# Interface replacements in a minibinder against a Cellvibrio DUF1993 protein

## The starting design and its site

The starting design was a 69-residue helical minibinder that lay across a patch of helices and loops on a DUF1993 domain-containing protein from Cellvibrio. All structures and binding outcomes described here were predicted computationally, and none was measured.

Target sequence: MNPIPVFIRYLQQLQHMLRLMEAHTQGDCQLLGQQLHPHMLPLLAQVRTAANFAPRALCPLLGRERIGFENSDHSYAGLQQQLAETIQWLTQLPTEDITPACASISDKAGFQDLDLPAQEYLQQYALPNFFFHLGMAYAIARHAGVPLSKGDFDGYHQYPPGFSFV

Starting binder sequence: RRRRREELKLETLMGDLELMIEQAGLDPNSPEAQLARQGIARRGPELEPEDVEYIFYQAREEGRRLRRQ

Co-folded model of the target and the binder:
């Protein structure tokens, strides 16, 4: 198993989407406080939470203490710095298949203690939660009118300029 | 280094909470806001960023319960 390329790709796409958000708002950070529901995390926290799932997945898989790249800069620049530091850290990790350091990985999901087989932890917990928060960031920005499309999310979809059925 | 990282993580969680308080239009001196801050402060080392929304929700429900008494 090697989740590193997946995290790097989608964190880079998140950086790209943040640049589109910043350009659309002309640097206004009020967008970063927007939510889909009052009891859901704002865009700022969705981005940081998505980014944090990379070390949350990989540190226990590698048998290392958890690290993080949080900062208190609540701007586009602060988010970009956290993403850049996370990506830089990921690029310094082994690029081949990872043998889990332990058969099981412990974590907390809310107030529940998890103790999952390493493959289940990665494939059914950490990666899906990474994409959940990444998807929330996309959805909030799209809802707020940022001109994002699926290609900005995944780097695969492409919509040529001027395409029309009519 | 671990303690410094944990303090920065807690600061980030508290910042997320303060933003949610502001966006909800909640009085920052309300019982709800104070309950939420206490929840983050008391459990901070055990919390992840995704837990902040649950703490905020529960503090608001508790505040509504207290106002009915």
């Amino acid at each position: 198993m090697n989740p590193i390329p997946v995290f790097i790709r989608y964190l880079q796409q998140l950086q790209h989407m943040l640049r589109l958000m910043e350009a659309h708002t002309q640097g206004d950070c009020q967008l970063l406080g927007q939510q889909l529901h009052p009891h859901m995390l704002p865009l700022l926290a969705q981005v940081r939470t998505a980014a944090n799932f990379a070390p949350r997945a990989l540190c226990p898989l590698l048998g290392r203490e958890r690290i993080g790249f949080e900062n208190s800069d609540h701007s586009y620049a602060g988010l970009q710095q956290q993403l850049a530091e996370t990506i830089q850290w990921l690029t310094q990790l082994p690029t081949e298949d990872i043998t889990p350091a332990c058969a099981s990985i412990s974590d907390k999901a809310g107030f529940q203690d998890l103790d999952l087989p390493a493959q289940e932890y990665l494939q059914q917990y950490a990666l899906p939660n990474f994409f959940f928060h990444l998807g929330m960031a996309y959805a909030i920005a799209r809802h707020a009118g940022v001109p994002l499309s699926k290609g900005d999310f995944d780097g695969y979809h492409q919509y040529p300029p001027g395409f029309s059925f009519v | 280094r671990r303690r410094r990282r944990e303090e920065l993580k807690l600061e980030t969680l508290m910042g997320d909470l303060e933003l949610m308080i502001e966006q909800a239009g909640l009085d920052p001196n309300s019982p709800e806001a104070q309950l939420a801050r206490q929840g983050i402060a008391r459990r901070g080392p055990e919390l992840e960023p995704e837990d902040v929304e649950y703490i905020f929700y529960q503090a608001r429900e508790e505040g509504r319960r207290l106002r009915r008494q």

Along the binder's first helix, Arg5 rested against target Ile67, Asp16 against target Ala45, and Leu19, Met20 and Gln23 against a target surface formed by Gly33, His39 and Pro42. The second helix reached target Phe111 through Arg43. Binder Glu48, in the following loop, and Glu50, in the third helix, formed salt bridges with target Arg56. Further along, the third helix met target His39, Met40, Leu41 and Phe111.

A script chose the replacements. Each mutant was made from, and compared with, the best design so far, called the parent sequence.

## The acidic loop and the helices around it

The first mutant combined T12M, E48F and E50D. Binder Thr12 had grazed target Arg48, Glu70 and Asn71, while binder Glu48 had paired with target Arg56 and Arg66, and binder Glu50 with Arg56. When it came to these replacements, predicted binding became far worse, and the parent sequence was retained. The mutant could not be placed reliably on the target. Disrupted charge pairing was a plausible cause, although the effects of the individual replacements could not be separated.

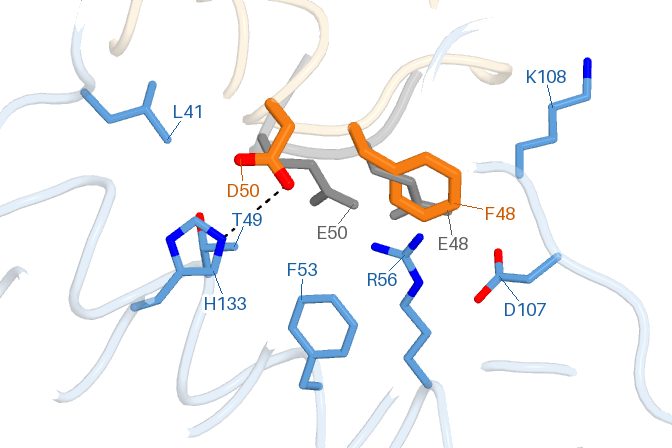
E48F and E50D near target Thr49, Phe53, Arg56 and Asp107, with old side chains in gray, new ones in orange and target residues in blue. In every panel, a dashed line is a polar contact in that particular model; the description keeps to bonds found in a majority of the models.

R43D reversed the charge of a second-helix residue that had leaned on target Phe111. Incorporating it left predicted affinity about the same, and it was not kept. Binder Asp43 still met Phe111 and binder Leu47 joined it, while the contacts of binder Asp16 with target Ala45 and binder Pro49 with target Thr49 were lost. The position appeared not to need a positive charge.

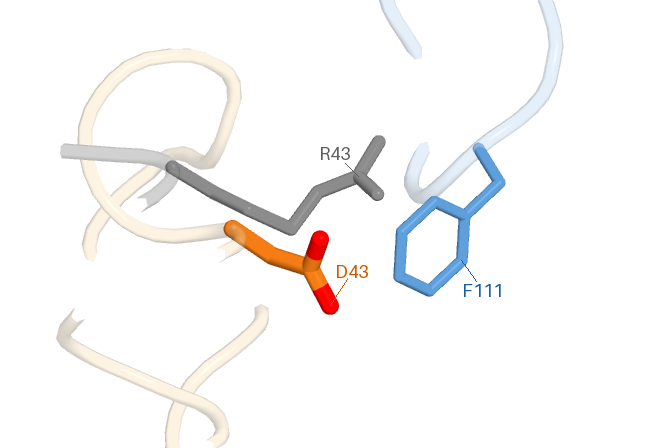
R43D beside target Phe111.

K9H, L19Y and M20L were introduced together in the first helix. Lys9 had been close to the similarly charged target Arg66, Leu19 had covered target Gly33 and Pro42, and Met20 had lain against target His39 and Pro42. Set against the parent sequence, the mutant came out far behind in modelled affinity and was discarded. No dependable bound arrangement emerged. Any relief of repulsion at position 9 may have been outweighed by a poor fit of the bulkier tyrosine or the branched leucine.

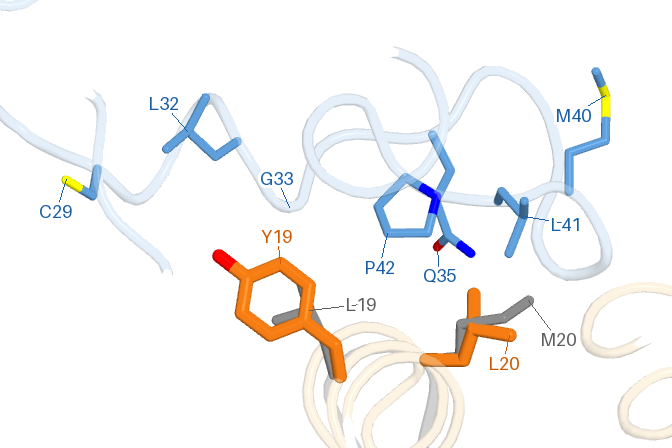
L19Y and M20L near target Gly33, Gln35, Met40, Leu41 and Pro42.

Another mutant carried Q23E in the first helix with E50S and D51G in the third. Gln23 had touched target Gly33, Glu50 had paired with target Arg56, and Asp51 had only brushed target Gly110. The computed verdict was strongly detrimental, so the parent sequence stood. The binder's position became uncertain. Serine could not preserve the salt bridge, and glycine may have loosened the helix, but neither effect was tested alone.

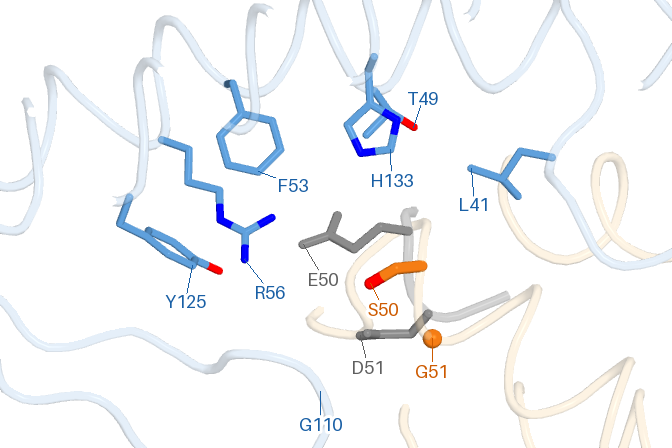
E50S and D51G, with the mutant superimposed on the earlier design's pose, near target Phe53, Arg56 and Gly110.

M20N altered only the first-helix methionine that lay against target His39 and Pro42. With this replacement, modelled binding became far worse, and Met20 was retained. The prediction no longer settled on a credible complex. A long, flexible, nonpolar side chain probably suited the histidine and proline rings in a way that short, polar asparagine did not.

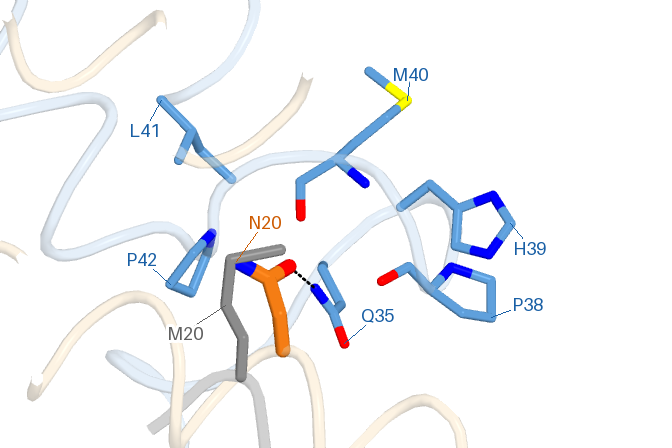
M20N among target Pro38, His39, Met40 and Pro42.

## The target's Glu70 loop, Phe111 and Arg56

L8I changed a first-helix leucine that had made only glancing contact with target Glu70. Incorporating it raised predicted affinity, and the mutant became the parent sequence. Ile8 packed against target Glu70 and Asn71, and binder Glu11 gained a hydrogen bond to target Ser72, although binder Arg43 left target Phe111. Branching closer to the backbone may have given a closer fit to this target loop.

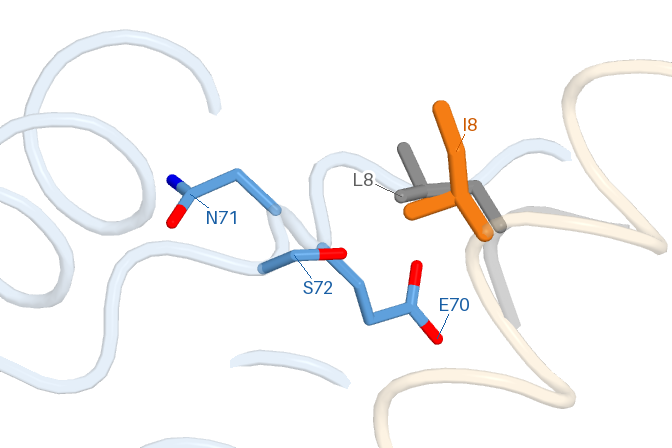
L8I beside target Glu70, Asn71 and Ser72.

D51T removed a negative charge from the third helix, where Asp51 had skimmed target Gly110. The mutant's expected affinity came out about even with that of the parent sequence, and it was not carried forward. Thr51 reached target Phe111, binder Thr12 met target Arg48, and binder Gln23 hydrogen-bonded to the backbone of target Gly33, while binder Pro49 lost its packing with target Thr49. The added contacts did not translate into a predicted gain.

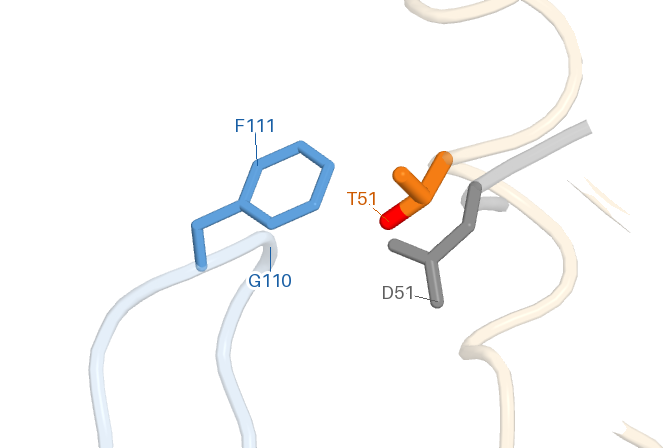
D51T beside target Gly110 and Phe111.

E48V put a small, branched hydrophobic residue in the binder loop, where Glu48 had lain along target Arg56 and formed salt bridges with it and target Arg66. The predicted effect was severely detrimental, and the glutamate stayed. No trustworthy placement was found. Valine would have removed a nearby repulsion with target Asp107, but pairing with the arginines appeared to matter much more.

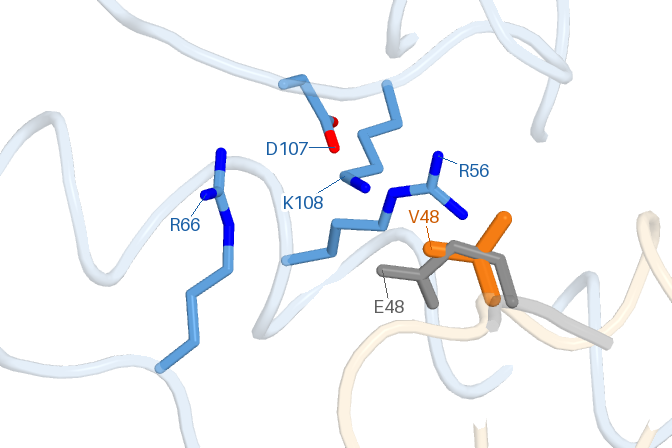
E48V near target Arg56, Arg66, Asp107 and Lys108.

E48L exchanged the same arginine-paired glutamate for a hydrophobic residue closer to its own size. Here, computed binding became far worse, and the parent sequence was unchanged. The complex was again poorly defined. Taken together, the valine and leucine mutants suggested that nonpolar bulk could not substitute for the carboxylate, a reading also consistent with the earlier mutant containing E48F.

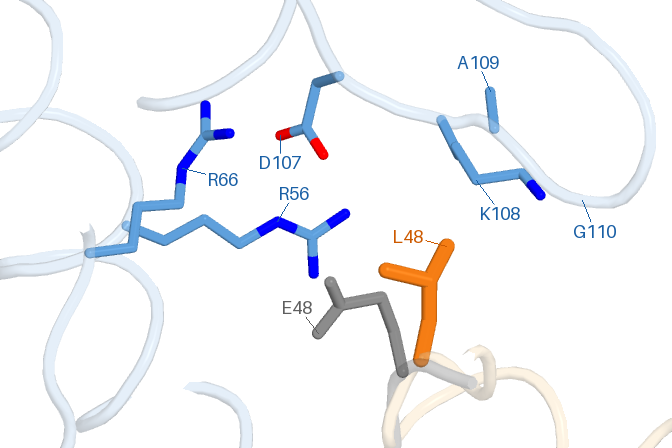
E48L near target Arg56, Arg66 and the stretch from Asp107 to Gly110.

T12N placed an amide in the first helix, where Thr12 had lightly touched target Glu70 and Asn71. Incorporating it boosted modelled affinity, and it joined L8I in the parent sequence. Asn12 hydrogen-bonded to Glu70 and to the backbone of Asn71. Elsewhere, binder Met20 gained contact with target Met40, and binder Gln23 traded packing against target Gly33 for a hydrogen bond to its backbone. Binder Glu11 and Asp16 lost their contacts with target Ser72 and Ala45, respectively. Asparagine probably had the reach and geometry to engage polar groups that threonine had only approached.

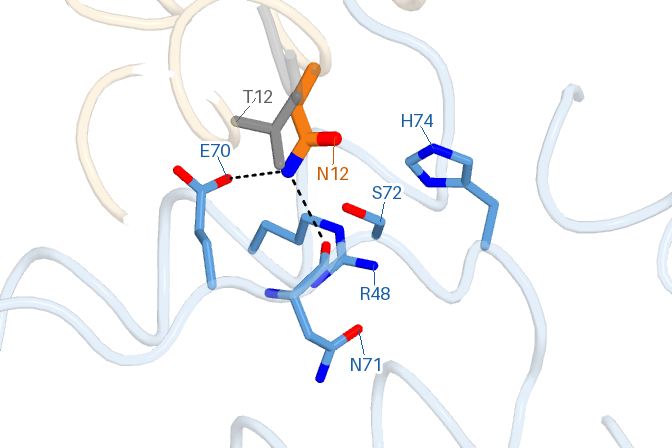
T12N among target Arg48, Glu70, Asn71, Ser72 and His74.

## The target surface from Gly33 to Thr49

Q23I replaced the first-helix glutamine that now hydrogen-bonded to the backbone of target Gly33. Against the parent sequence, predicted affinity came out far behind, and Gln23 was kept. Ile23 rested on target Gln35 instead, and at target His39 a hydrogen bond from binder Arg60 appeared while packing by binder Tyr57 disappeared. The new contacts apparently did not compensate for those lost, including a backbone hydrogen bond that the isoleucine side chain could not make.

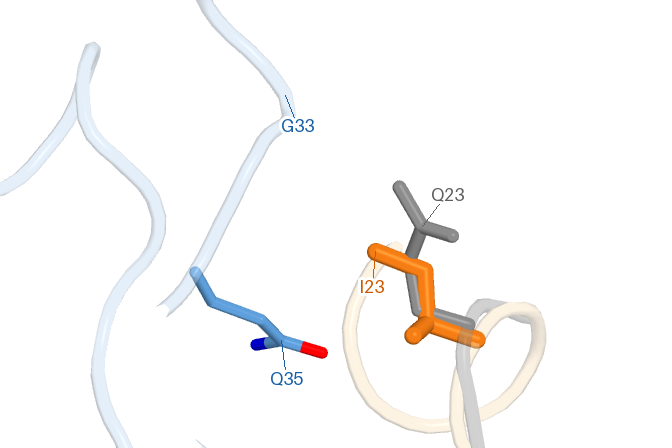
Q23I beside target Gly33 and Gln35.

P49A removed the proline at the start of the third helix, which had sat against target Thr49. The computed verdict was beneficial, and Ala49 entered the parent sequence. Alanine made only faint contact with target Leu41 and Thr49, so the contacts did not explain the gain. A less constrained backbone between binder Glu48 and Glu50 was one possibility.

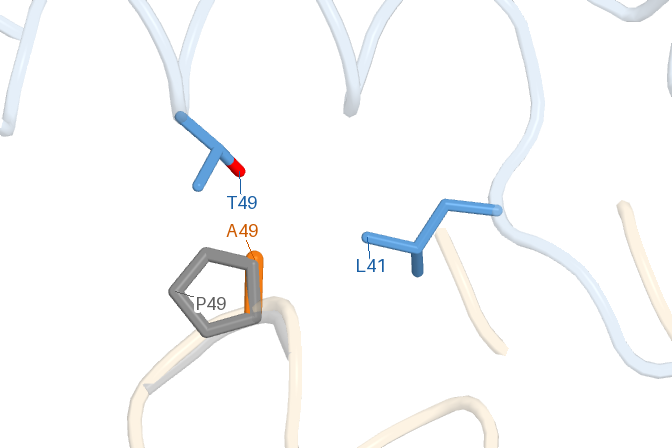
P49A beside target Leu41 and Thr49.

A24W introduced a large aromatic residue into the first helix, where Ala24 had scarcely reached target Pro38. When it came to this mutant, predicted binding got worse, and alanine was retained. Trp24 did pack against target Pro38 and His39, so the contacts alone did not account for the decline. The ring may have been awkward to accommodate beside a histidine already engaged by other binder residues.

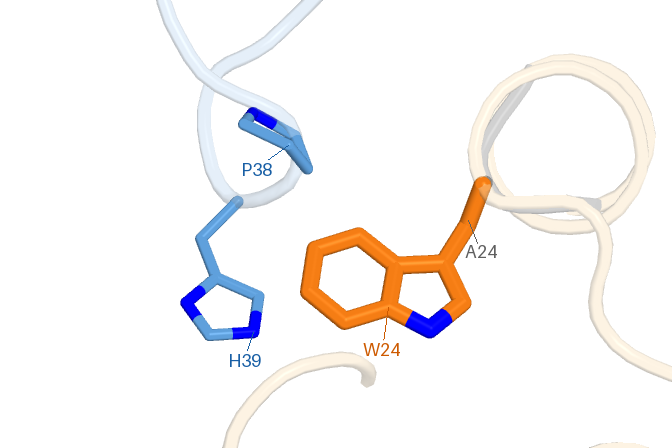
A24W beside target Pro38 and His39.

## Along the binder's first and third helices

R5G was combined with A49P and E50K. Binder Arg5 had hydrogen-bonded to the backbone of target Arg66 and lain across target Ile67 and Gly68. Binder Ala49 had grazed target Leu41 and Thr49, and binder Glu50 had paired with target Arg56. Incorporating the set sharply reduced expected affinity, and it was rejected. The binder had no well-defined position. Earlier designs had accommodated Pro49, so the likelier causes were a lysine facing Arg56, the loss of the Arg5 side chain, or both.

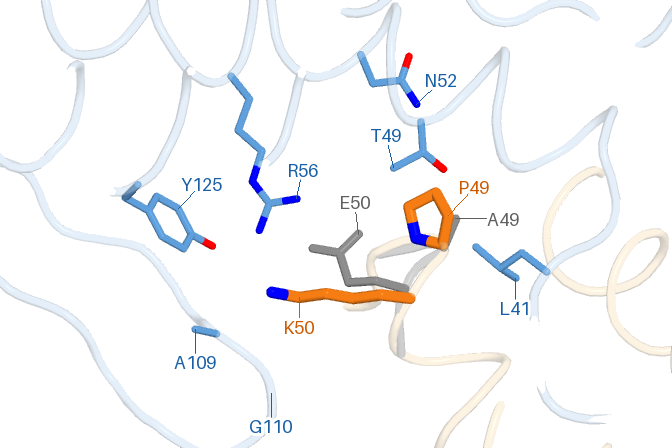
A49P and E50K, with the mutant superimposed on the earlier design's pose, near target Leu41, Thr49, Asn52 and Arg56.

N12Q, E53Q and F56V were tested together. In the parent sequence, Asn12 had touched target Arg48 and hydrogen-bonded to target Glu70, His74 and the Asn71 backbone. In the third helix, Glu53 had packed against target Met40 and Leu41 and bonded to the Leu41 backbone, while Phe56 had met target His39. The mutant's modelled affinity came out far behind, and it was dropped. No reliable complex was obtained. A longer amide, a neutralized carboxylate and a missing aromatic ring could each have contributed.

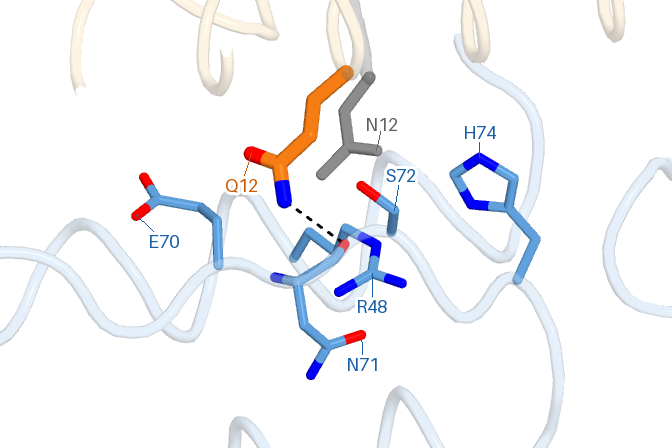
N12Q among target Arg48, Glu70, Asn71, Ser72 and His74.

E7R, M14Q and G15S changed first-helix positions that had lacked any consistent contact with the target. The predicted effect was beneficial, and all were adopted into the parent sequence. Ser15 just reached target His74, while Arg7 and Gln14 made no lasting contact, so the interface offered little explanation. Replacing a glycine may have steadied the helix, but no single replacement could be credited.

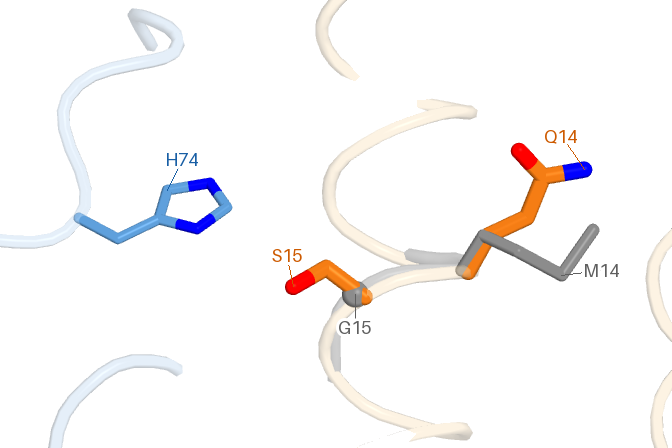
M14Q and G15S shown with target His74.

R2K exchanged one basic residue for another near the binder's amino terminus, where Arg2 had formed a salt bridge with target Glu65. With this replacement, predicted binding stayed about where it was, and Arg2 was retained. Lys2 made the same salt bridge, suggesting that either positive side chain served.

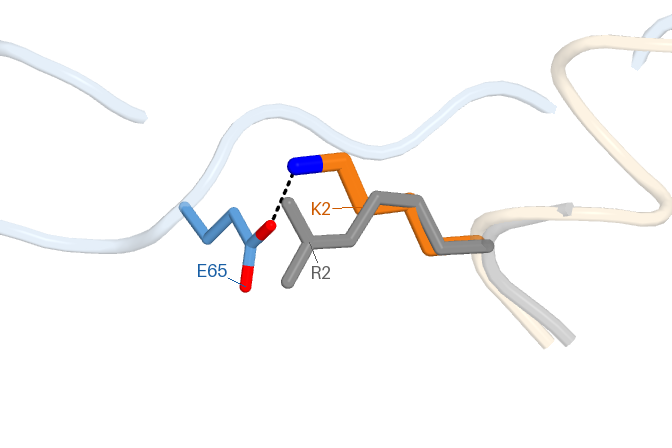
R2K beside target Glu65.

## The resulting interface

The best design was the parent sequence carrying E7R, L8I, T12N, M14Q, G15S and P49A. It was predicted to bind far better than the starting design, and its interface was modelled with confidence.

Final binder sequence: RRRRRERIKLENLQSDLELMIEQAGLDPNSPEAQLARQGIARRGPELEAEDVEYIFYQAREEGRRLRRQ

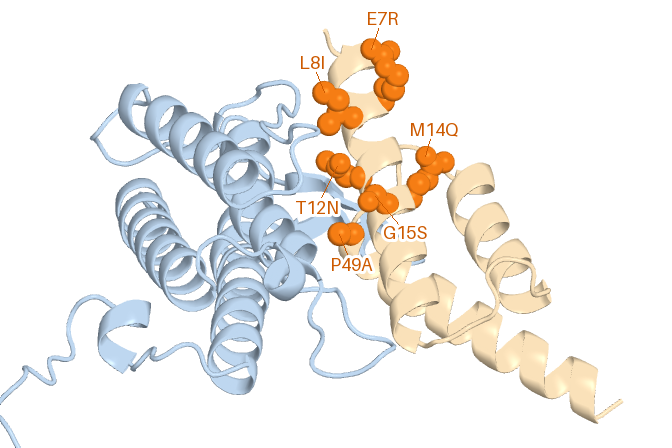
The whole final complex, with the target in pale blue, the binder in pale orange and side chains that differ from the start as orange spheres.

The predictions favored a binder that met the target's Arg56 and Arg66 with acidic side chains. The evidence was strongest for binder Glu48, whereas Glu50 was changed only in combinations. At the target's Glu70 loop, they favored isoleucine at binder position 8 and the short, hydrogen-bonding amide of asparagine at position 12. Further along the first helix, they favored nonpolar Met20 against target His39 and Pro42, and a hydrogen-bonding Gln23 at the backbone of target Gly33. Alanine was preferred to tryptophan at binder position 24 and to proline at position 49.

Other contacts in the final model were less directly tested. Binder Arg2 and Asp16 formed salt bridges with target Glu65 and Arg48, respectively, binder Arg5 lay on target Ile67 and Gly68, and binder Leu19 covered target Gly33 and Pro42. From the third helix, Glu53 bonded to the backbone of target Leu41, Tyr54 met target Phe111, and Phe56 and Tyr57 lay against target His39.

The changes most clearly disfavored were hydrophobic residues in place of binder Glu48 or Gln23, a short polar residue in place of Met20, and a large ring at position 24. Extra contact alone was a poor guide to predicted affinity, and the predictions favored preserving the charge pairs and nonpolar packing while refining the fit at the target's Glu70 loop.